The target was a colicin immunity protein from an unclassified Pseudomonas.

Target sequence: MKVIKLMPDYQCFPLWSLSPDSIGNVDPEELPISQELKADLISWALKYDDTLDEEYPPDSGFSSEEDEAGFNKEGEHLFERLKAELKGYVVVLK

Starting nanobody, numbered sequentially along the chain: EVQLVESGGGVVQPGGSLRLSCVASRIDISFSRMAWYRQTPGNQRDWLATIYILGGTSYADSVKGRFTVSRDNAKNTVYLQMNSLRPEDTALYYCRDDGNDYWGQGTLVTVSS

Here is the predicted structure of the unmutated complex.
Amino acid sequence: MKVIKLMPDYQCFPLWSLSPDSIGNVDPEELPISQELKADLISWALKYDDTLDEEYPPDSGFSSEEDEAGFNKEGEHLFERLKAELKGYVVVLK
Amino acid sequence: EVQLVESGGGVVQPGGSLRLSCVASRIDISFSRMAWYRQTPGNQRDWLATIYILGGTSYADSVKGRFTVSRDNAKNTVYLQMNSLRPEDTALYYCRDDGNDYWGQGTLVTVSS
Repeated sequence: MKVIKLMPDYQCFPLWSLSPDSIGNVDPEELPISQELKADLISWALKYDDTLDEEYPPDSGFSSEEDEAGFNKEGEHLFERLKAELKGYVVVLK
Repeated sequence: EVQLVESGGGVVQPGGSLRLSCVASRIDISFSRMAWYRQTPGNQRDWLATIYILGGTSYADSVKGRFTVSRDNAKNTVYLQMNSLRPEDTALYYCRDDGNDYWGQGTLVTVSS
């Protein structure tokens, strides 16, 4: 069974294989999904990267609760789009 | 339970070098942003270095050029190579899984003549 987790972190793709034989960070280009979804996943990851304080990472974060809520809402939409396009996979959010 | 265990601390003269290790168990650091901190008595923990999941790094100005963080995911281990050590580097050094807020117990580094 193929398992993909949607999880943002700094300076990486927001997709993670949890499949026993291929654990790790997954480039959206490796998945059988639309170019639009690939681009939107990358855009979402870059928004997360914008919250990184590279000079002092402990201060990283969204500048407001509104921005964080919007980011999370976009993530929920991406999660549903992934489930719709990525047949044959179990898609998780955690 | 998740454990981060630091080692490699000790006593070294100014200008010397040490390599710290942080071995993780019950978590897979391949999915974690990892960091090193240090603490002197009576003070908050100071951030030193971060290694991101795909290998990018950030360093505090006080250690840039002297300290190097690295990881070996196959050994579930993070390293801190400390060169050109100074007396002010004397501290208890901790590794941390930043994403999950797990801390090690610390390893003591003493830089003294």

The structures and effects described here came from a computational model, so they are plausible predictions that no measurement has confirmed.

## Trial 1: Ser58→Tyr

With Ser58→Tyr in the binder's CDR2, predicted binding was much weaker. The serine had hydrogen-bonded to the backbone of target Glu54 and rested against target Pro57. Tyrosine gave no reliable binding arrangement, perhaps because its long aromatic side chain lacked room. The starting design remained the template, the best design so far.

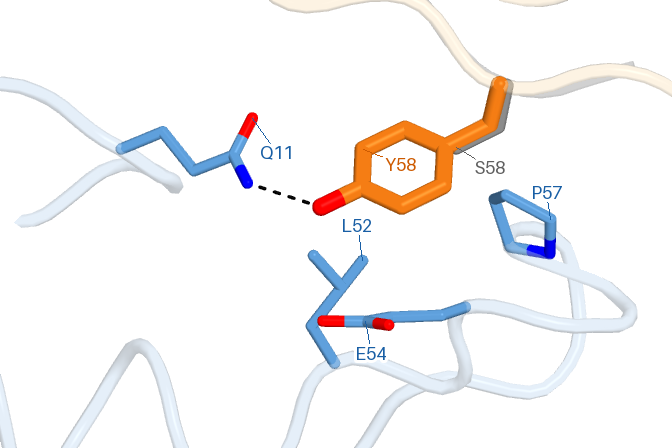
Ser58→Tyr near target Gln11, Leu52, Glu54 and Pro57, with the old side chain gray, the new one orange and the target's residues blue. Each close-up shows one of several predicted models, with close polar atoms joined by dashes; the description keeps to bonds found in a majority of the models.

## Trial 2: Asp28→Asn

Asp28→Asn, in CDR1, was expected to enhance affinity and became part of the template. Aspartate had made no consistent contact, and asparagine only brushed target Ile23. So faint a contact explained little, although removing a negative charge may have helped against a target rich in acidic residues.

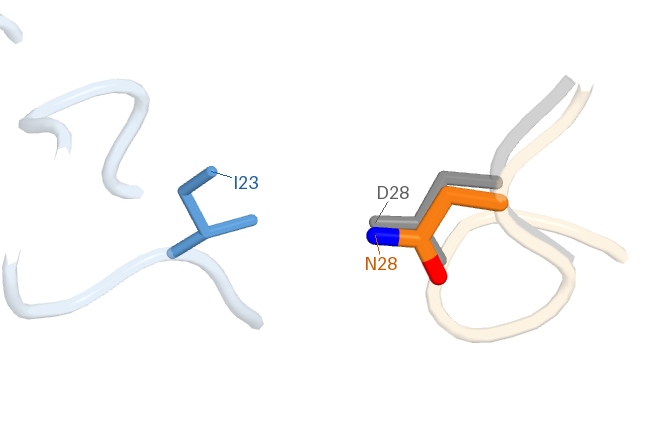
Asp28→Asn beside target Ile23.

## Trial 3: Tyr52→Asp

The CDR2 substitution Tyr52→Asp made predicted binding far weaker and was discarded. The tyrosine had nestled against the target's Tyr10, Gln11 and Leu52, whereas the variant could not be placed with confidence. A short, charged side chain was probably a poor replacement for that broad ring.

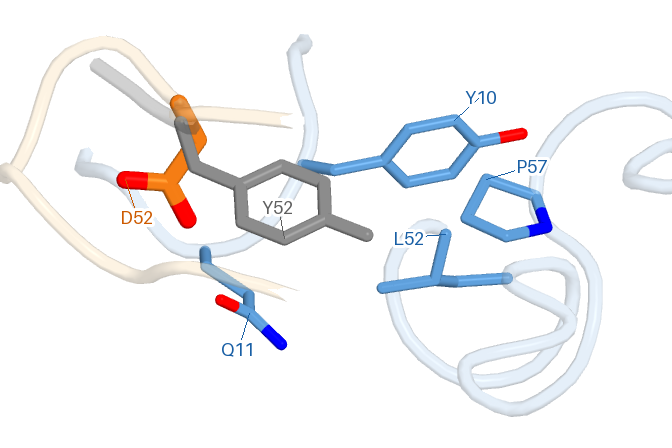
Tyr52→Asp laid onto the template's pose, with target Tyr10, Gln11, Leu52 and Pro57.

## Trial 4: Ile53→Val

Predicted binding was essentially unchanged by Ile53→Val in CDR2. Both side chains lay against target Cys12 and Trp16, suggesting that isoleucine's extra carbon added little here. The template kept isoleucine.

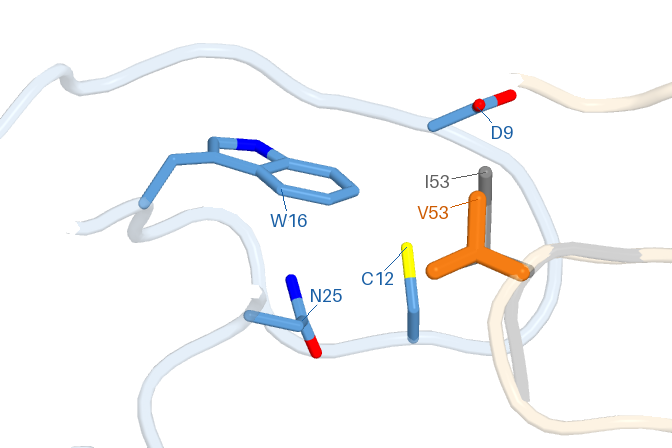
Ile53→Val among target Asp9, Cys12, Trp16 and Asn25.

## Trial 5: Ser58→Trp

Ser58→Trp was expected to reduce affinity sharply, so serine stayed. In place of a complex with a hydrogen bond to the backbone of target Glu54, the model offered no dependable arrangement. Together with the tyrosine result, this suggested a limit on side-chain size.

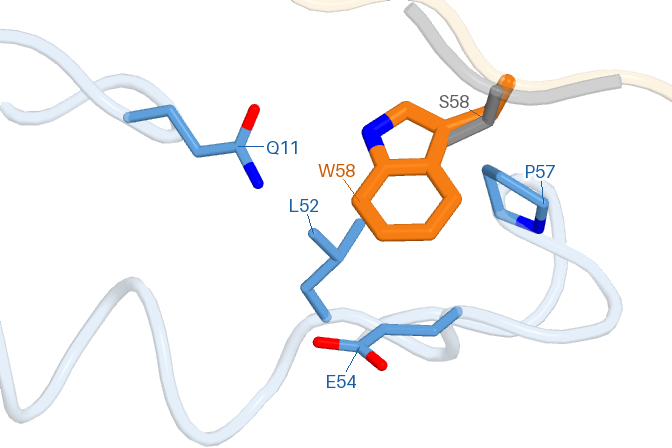
Ser58→Trp near target Gln11, Leu52, Glu54 and Pro57.

## Trial 6: Phe31→Ile

Phe31→Ile in CDR1 strengthened predicted binding and was carried forward. Phenylalanine had covered target Trp16, Leu18, Ile23 and Gly24; isoleucine gave up Leu18 but kept the rest. Elsewhere, binder Asp61 no longer sat close to the similarly charged target Glu55. The smaller hydrophobic side chain may have let the nanobody settle differently and ease that repulsion.

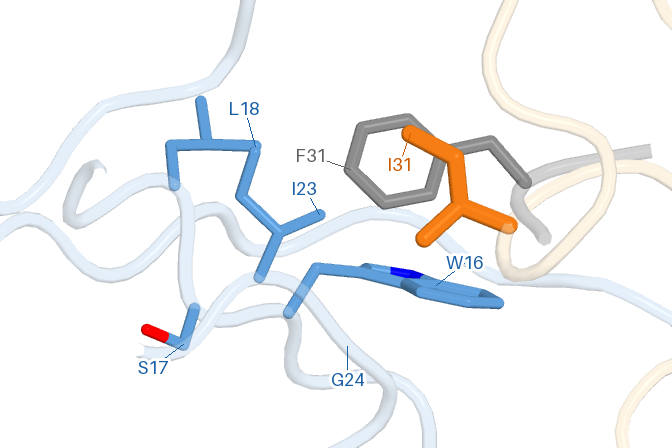
Phe31→Ile with target Trp16, Ser17, Leu18, Ile23 and Gly24.

## Trial 7: Leu54→Ser

Predicted binding was weaker after Leu54→Ser in CDR2, and the template retained leucine. Leucine had leaned on target Cys12, while serine met target Gln11 instead. Binder Ile53 picked up target Asp9, and binder Asp61 again approached target Glu55. Losing nonpolar contact and regaining that repulsion could both have contributed.

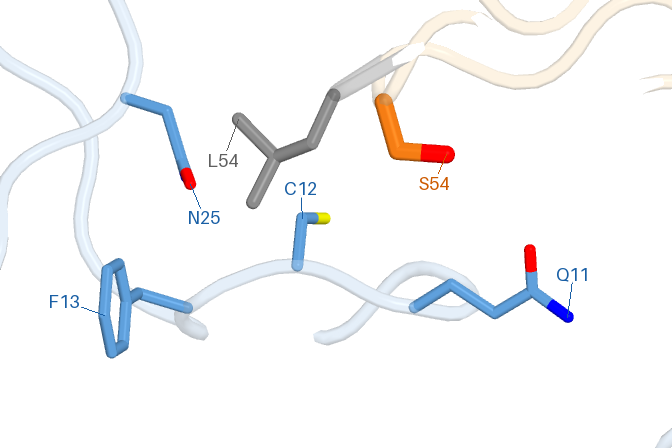
Leu54→Ser near target Gln11, Cys12, Phe13 and Asn25.

## Trial 8: Leu54→Ile

Leu54→Ile was expected to reduce affinity greatly and was also set aside. Isoleucine still reached target Cys12, but its neighbours changed partners: binder Tyr52 lost target Gln11, and binder Ile53 exchanged target Cys12 for Asp9. Binder Asp61 also came near target Glu55. Since isoleucine branches closer to the backbone than leucine, shape seemed to matter as well as hydrophobicity.

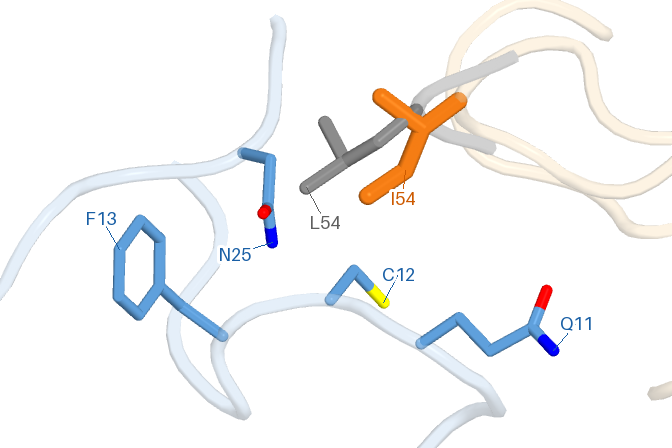
Leu54→Ile near target Gln11, Cys12, Phe13 and Asn25.

## Trial 9: Arg33→Ser

Arg33→Ser in CDR1 left predicted binding much weaker, and arginine was kept. It had formed a salt bridge with target Asp9 and lain along target Tyr10, whereas serine merely grazed Asp9. Binder Ile31 also lost target Gly24, and the repulsive pairing of binder Asp61 with target Glu55 returned. Serine presumably lacked both the charge and the reach this site needed.

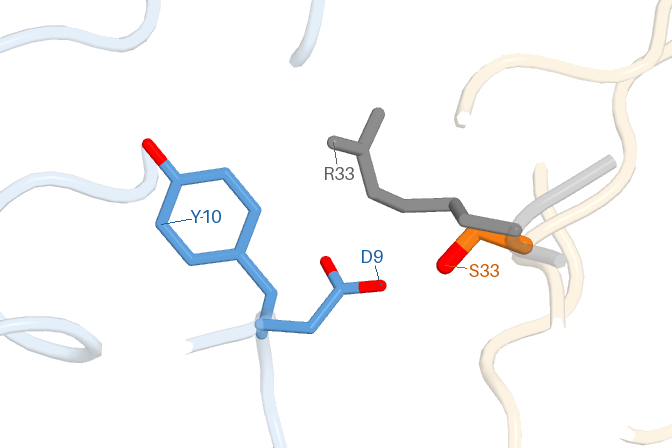
Arg33→Ser facing target Asp9 and Tyr10.

## Trial 10: Ile53→Val

Tried again, now alongside Ile31, Ile53→Val gave stronger predicted binding and joined the template. Isoleucine had contacted target Cys12, Trp16 and Asn25, while valine retained only Trp16, so the contacts did not account for the gain. Binder residues 31 and 53 both met target Trp16, and the earlier change at one may have altered what fitted best at the other.

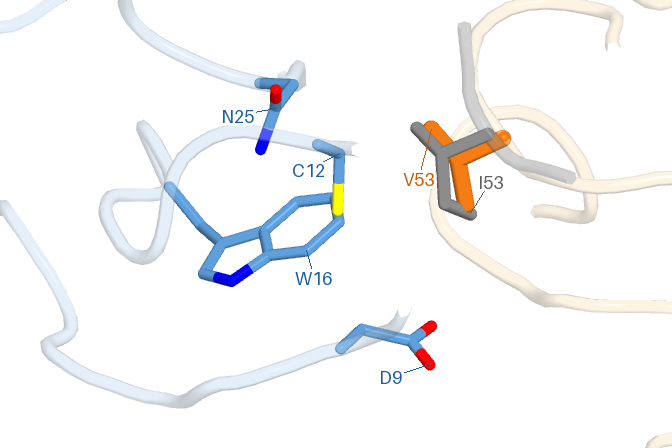
Ile53→Val among target Asp9, Cys12, Trp16 and Asn25.

## Trial 11: Gly56→Ala

Gly56→Ala in CDR2 was expected to reduce affinity, so it was not adopted. Both residues made only glancing contact with target Gln11, which left the loss unexplained. Glycine permits backbone shapes that alanine disfavors, and the loop may have relied on that freedom.

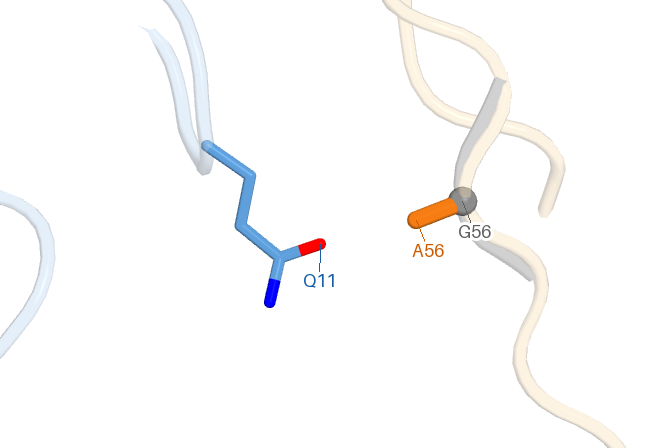
Gly56→Ala beside target Gln11.

## Trial 12: Arg33→Pro

Predicted binding became far weaker with Arg33→Pro, and the template stood. Arginine had paired with target Asp9 and rested on target Tyr10; with proline, no trustworthy complex emerged. Like serine, proline offered no positive charge, and its ring may also have strained the backbone.

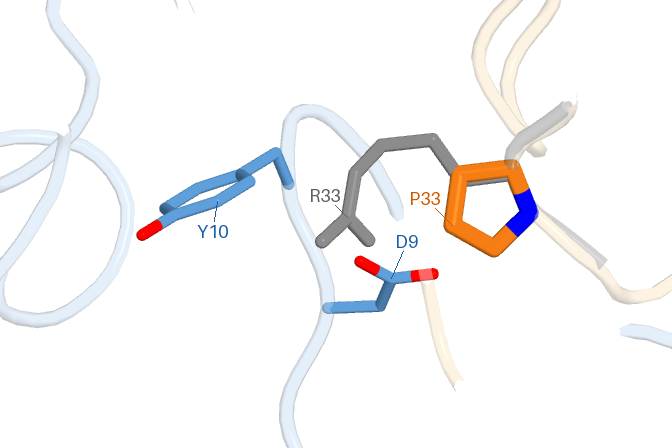
Arg33→Pro laid onto the template's pose, with target Asp9 and Tyr10.

## Trial 13: Ser58→His

Ser58→His was expected to enhance affinity and entered the template. Serine's hydrogen bond to the backbone of target Glu54 gave way to histidine resting against that same residue, so the bond was apparently dispensable. A compact, polar ring may have fitted where tyrosine and tryptophan could not, although those had been tried on earlier templates.

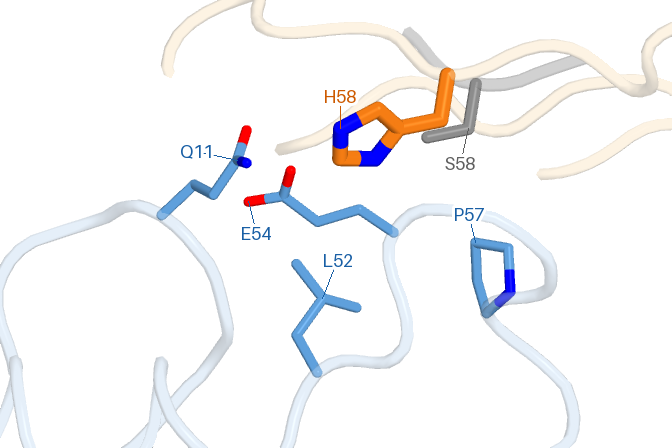
Ser58→His near target Gln11, Leu52, Glu54 and Pro57.

## Trial 14: Asn28→Pro

Asn28→Pro made no appreciable difference to predicted binding, and asparagine remained. Each residue only skimmed target Ile23. That two such different uncharged residues fared alike was consistent with the earlier gain having come from removing aspartate's charge.

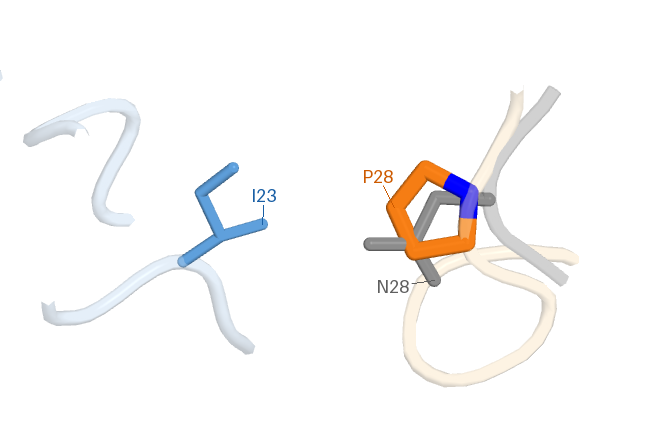
Asn28→Pro beside target Ile23.

## Trial 15: Gly99→Thr

With Gly99→Thr in CDR3, predicted affinity stayed about level, and the template was unchanged. Glycine had no lasting contact with the target, and threonine just reached target Asp9, apparently too lightly to matter.

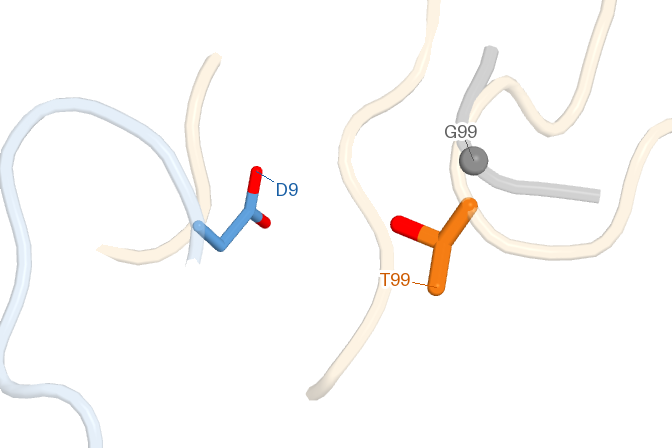
Gly99→Thr beside target Asp9.

## Trial 16: Leu54→Gly

Leu54→Gly produced much weaker predicted binding and was dropped. In this template, leucine sat against target Cys12, Phe13 and Asn25, while glycine made only faint contact with target Gln11 and Cys12. Taken with serine and isoleucine, this suggested that the site favored both leucine's bulk and its shape.

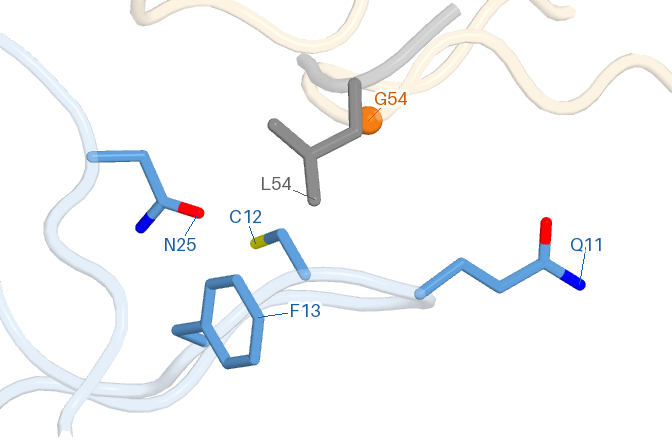
Leu54→Gly near target Gln11, Cys12, Phe13 and Asn25.

## Trial 17: Tyr52→Asp

Repeated on the current template, Tyr52→Asp was again expected to reduce affinity severely, so tyrosine stayed. The ring had still been seated against target Tyr10, Gln11 and Leu52, and the variant again had no well-defined placement. The intervening gains had not compensated for the substitution.

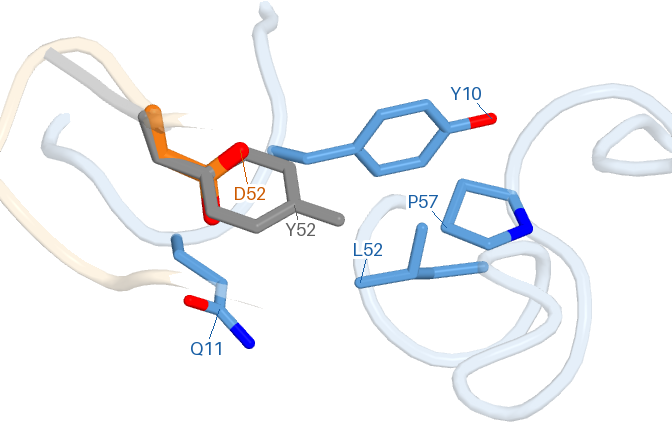
Tyr52→Asp laid onto the template's pose, with target Tyr10, Gln11, Leu52 and Pro57.

## Trial 18: Arg33→Ile

For Arg33→Ile, predicted binding was far weaker, and arginine was retained. Isoleucine offered nonpolar surface that might have suited target Tyr10, but it could not form the salt bridge to target Asp9, and the modelled complex was unreliable. Serine, proline and isoleucine all pointed to a need for a long, positively charged side chain.

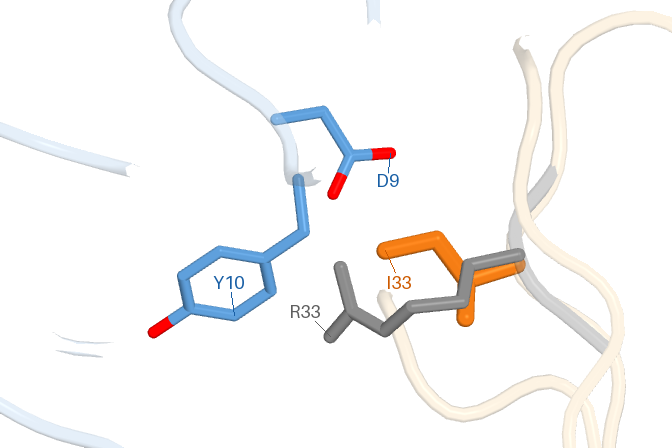
Arg33→Ile laid onto the template's pose, with target Asp9 and Tyr10.

## Trial 19: Tyr52→Lys

Tyr52→Lys was expected to cause a large loss of affinity and was rejected. Whereas tyrosine fitted against target Tyr10, Gln11 and Leu52, lysine left the binder's position uncertain. Charges of either sign had now fared badly, suggesting that this surface favored a broad, neutral ring.

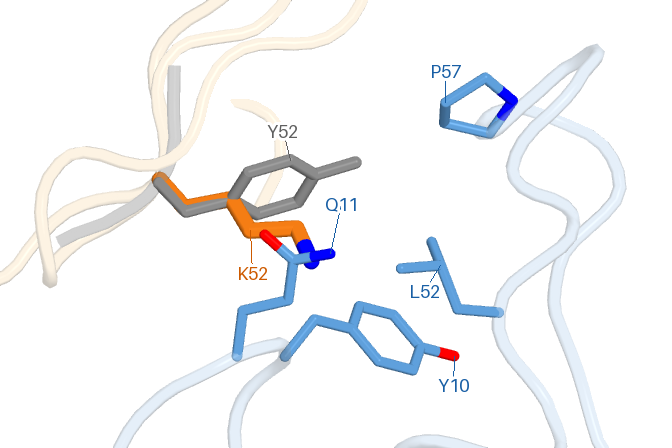
Tyr52→Lys laid onto the template's pose, with target Tyr10, Gln11, Leu52 and Pro57.

## The resulting design

The best design overall came from trial 13 and carried Asp28→Asn/Phe31→Ile/Ile53→Val/Ser58→His. Its predicted binding was much stronger than that of the starting nanobody, and its interface was modelled with confidence.

Final sequence: EVQLVESGGGVVQPGGSLRLSCVASRINISISRMAWYRQTPGNQRDWLATIYVLGGTHYADSVKGRFTVSRDNAKNTVYLQMNSLRPEDTALYYCRDDGNDYWGQGTLVTVSS

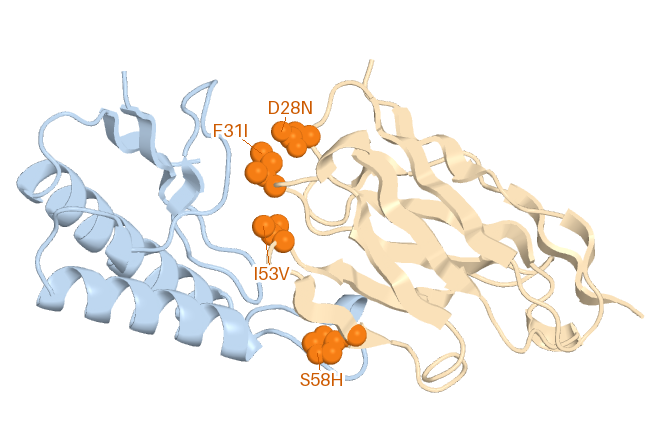
The whole final complex, with the target pale blue, the binder pale orange and the side chains that differ from the start as orange spheres.

## What this target wanted from a binder

The predictions favored keeping Arg33, Tyr52 and Leu54 in the binder. Arginine supplied a long, positive side chain for target Asp9 and Tyr10. Tyrosine laid a neutral ring against target Tyr10, Gln11 and Leu52, and leucine fitted the loop surface formed by target Cys12, Phe13 and Asn25. Every replacement tried at these positions weakened predicted binding.

Around target Trp16, on a strand, the predictions favored modest aliphatic side chains: binder Ile31, which also met target Ile23, and binder Val53, whose advantage appeared only once Ile31 was present. They also favored histidine at binder position 58, against target Glu54, and an uncharged residue at binder position 28. In the framework, binder Trp47 lay against target Tyr56 and the helical Pro57 and Pro58, with binder Tyr37 also meeting Pro58, though neither binder residue was varied.

The modelled outcomes argued against charge at binder position 52, loss of the positive charge at 33, small or β-branched residues at 54, large aromatics at 58, and alanine in place of Gly56. More tentatively, they favored keeping binder Asp61 away from target Glu55.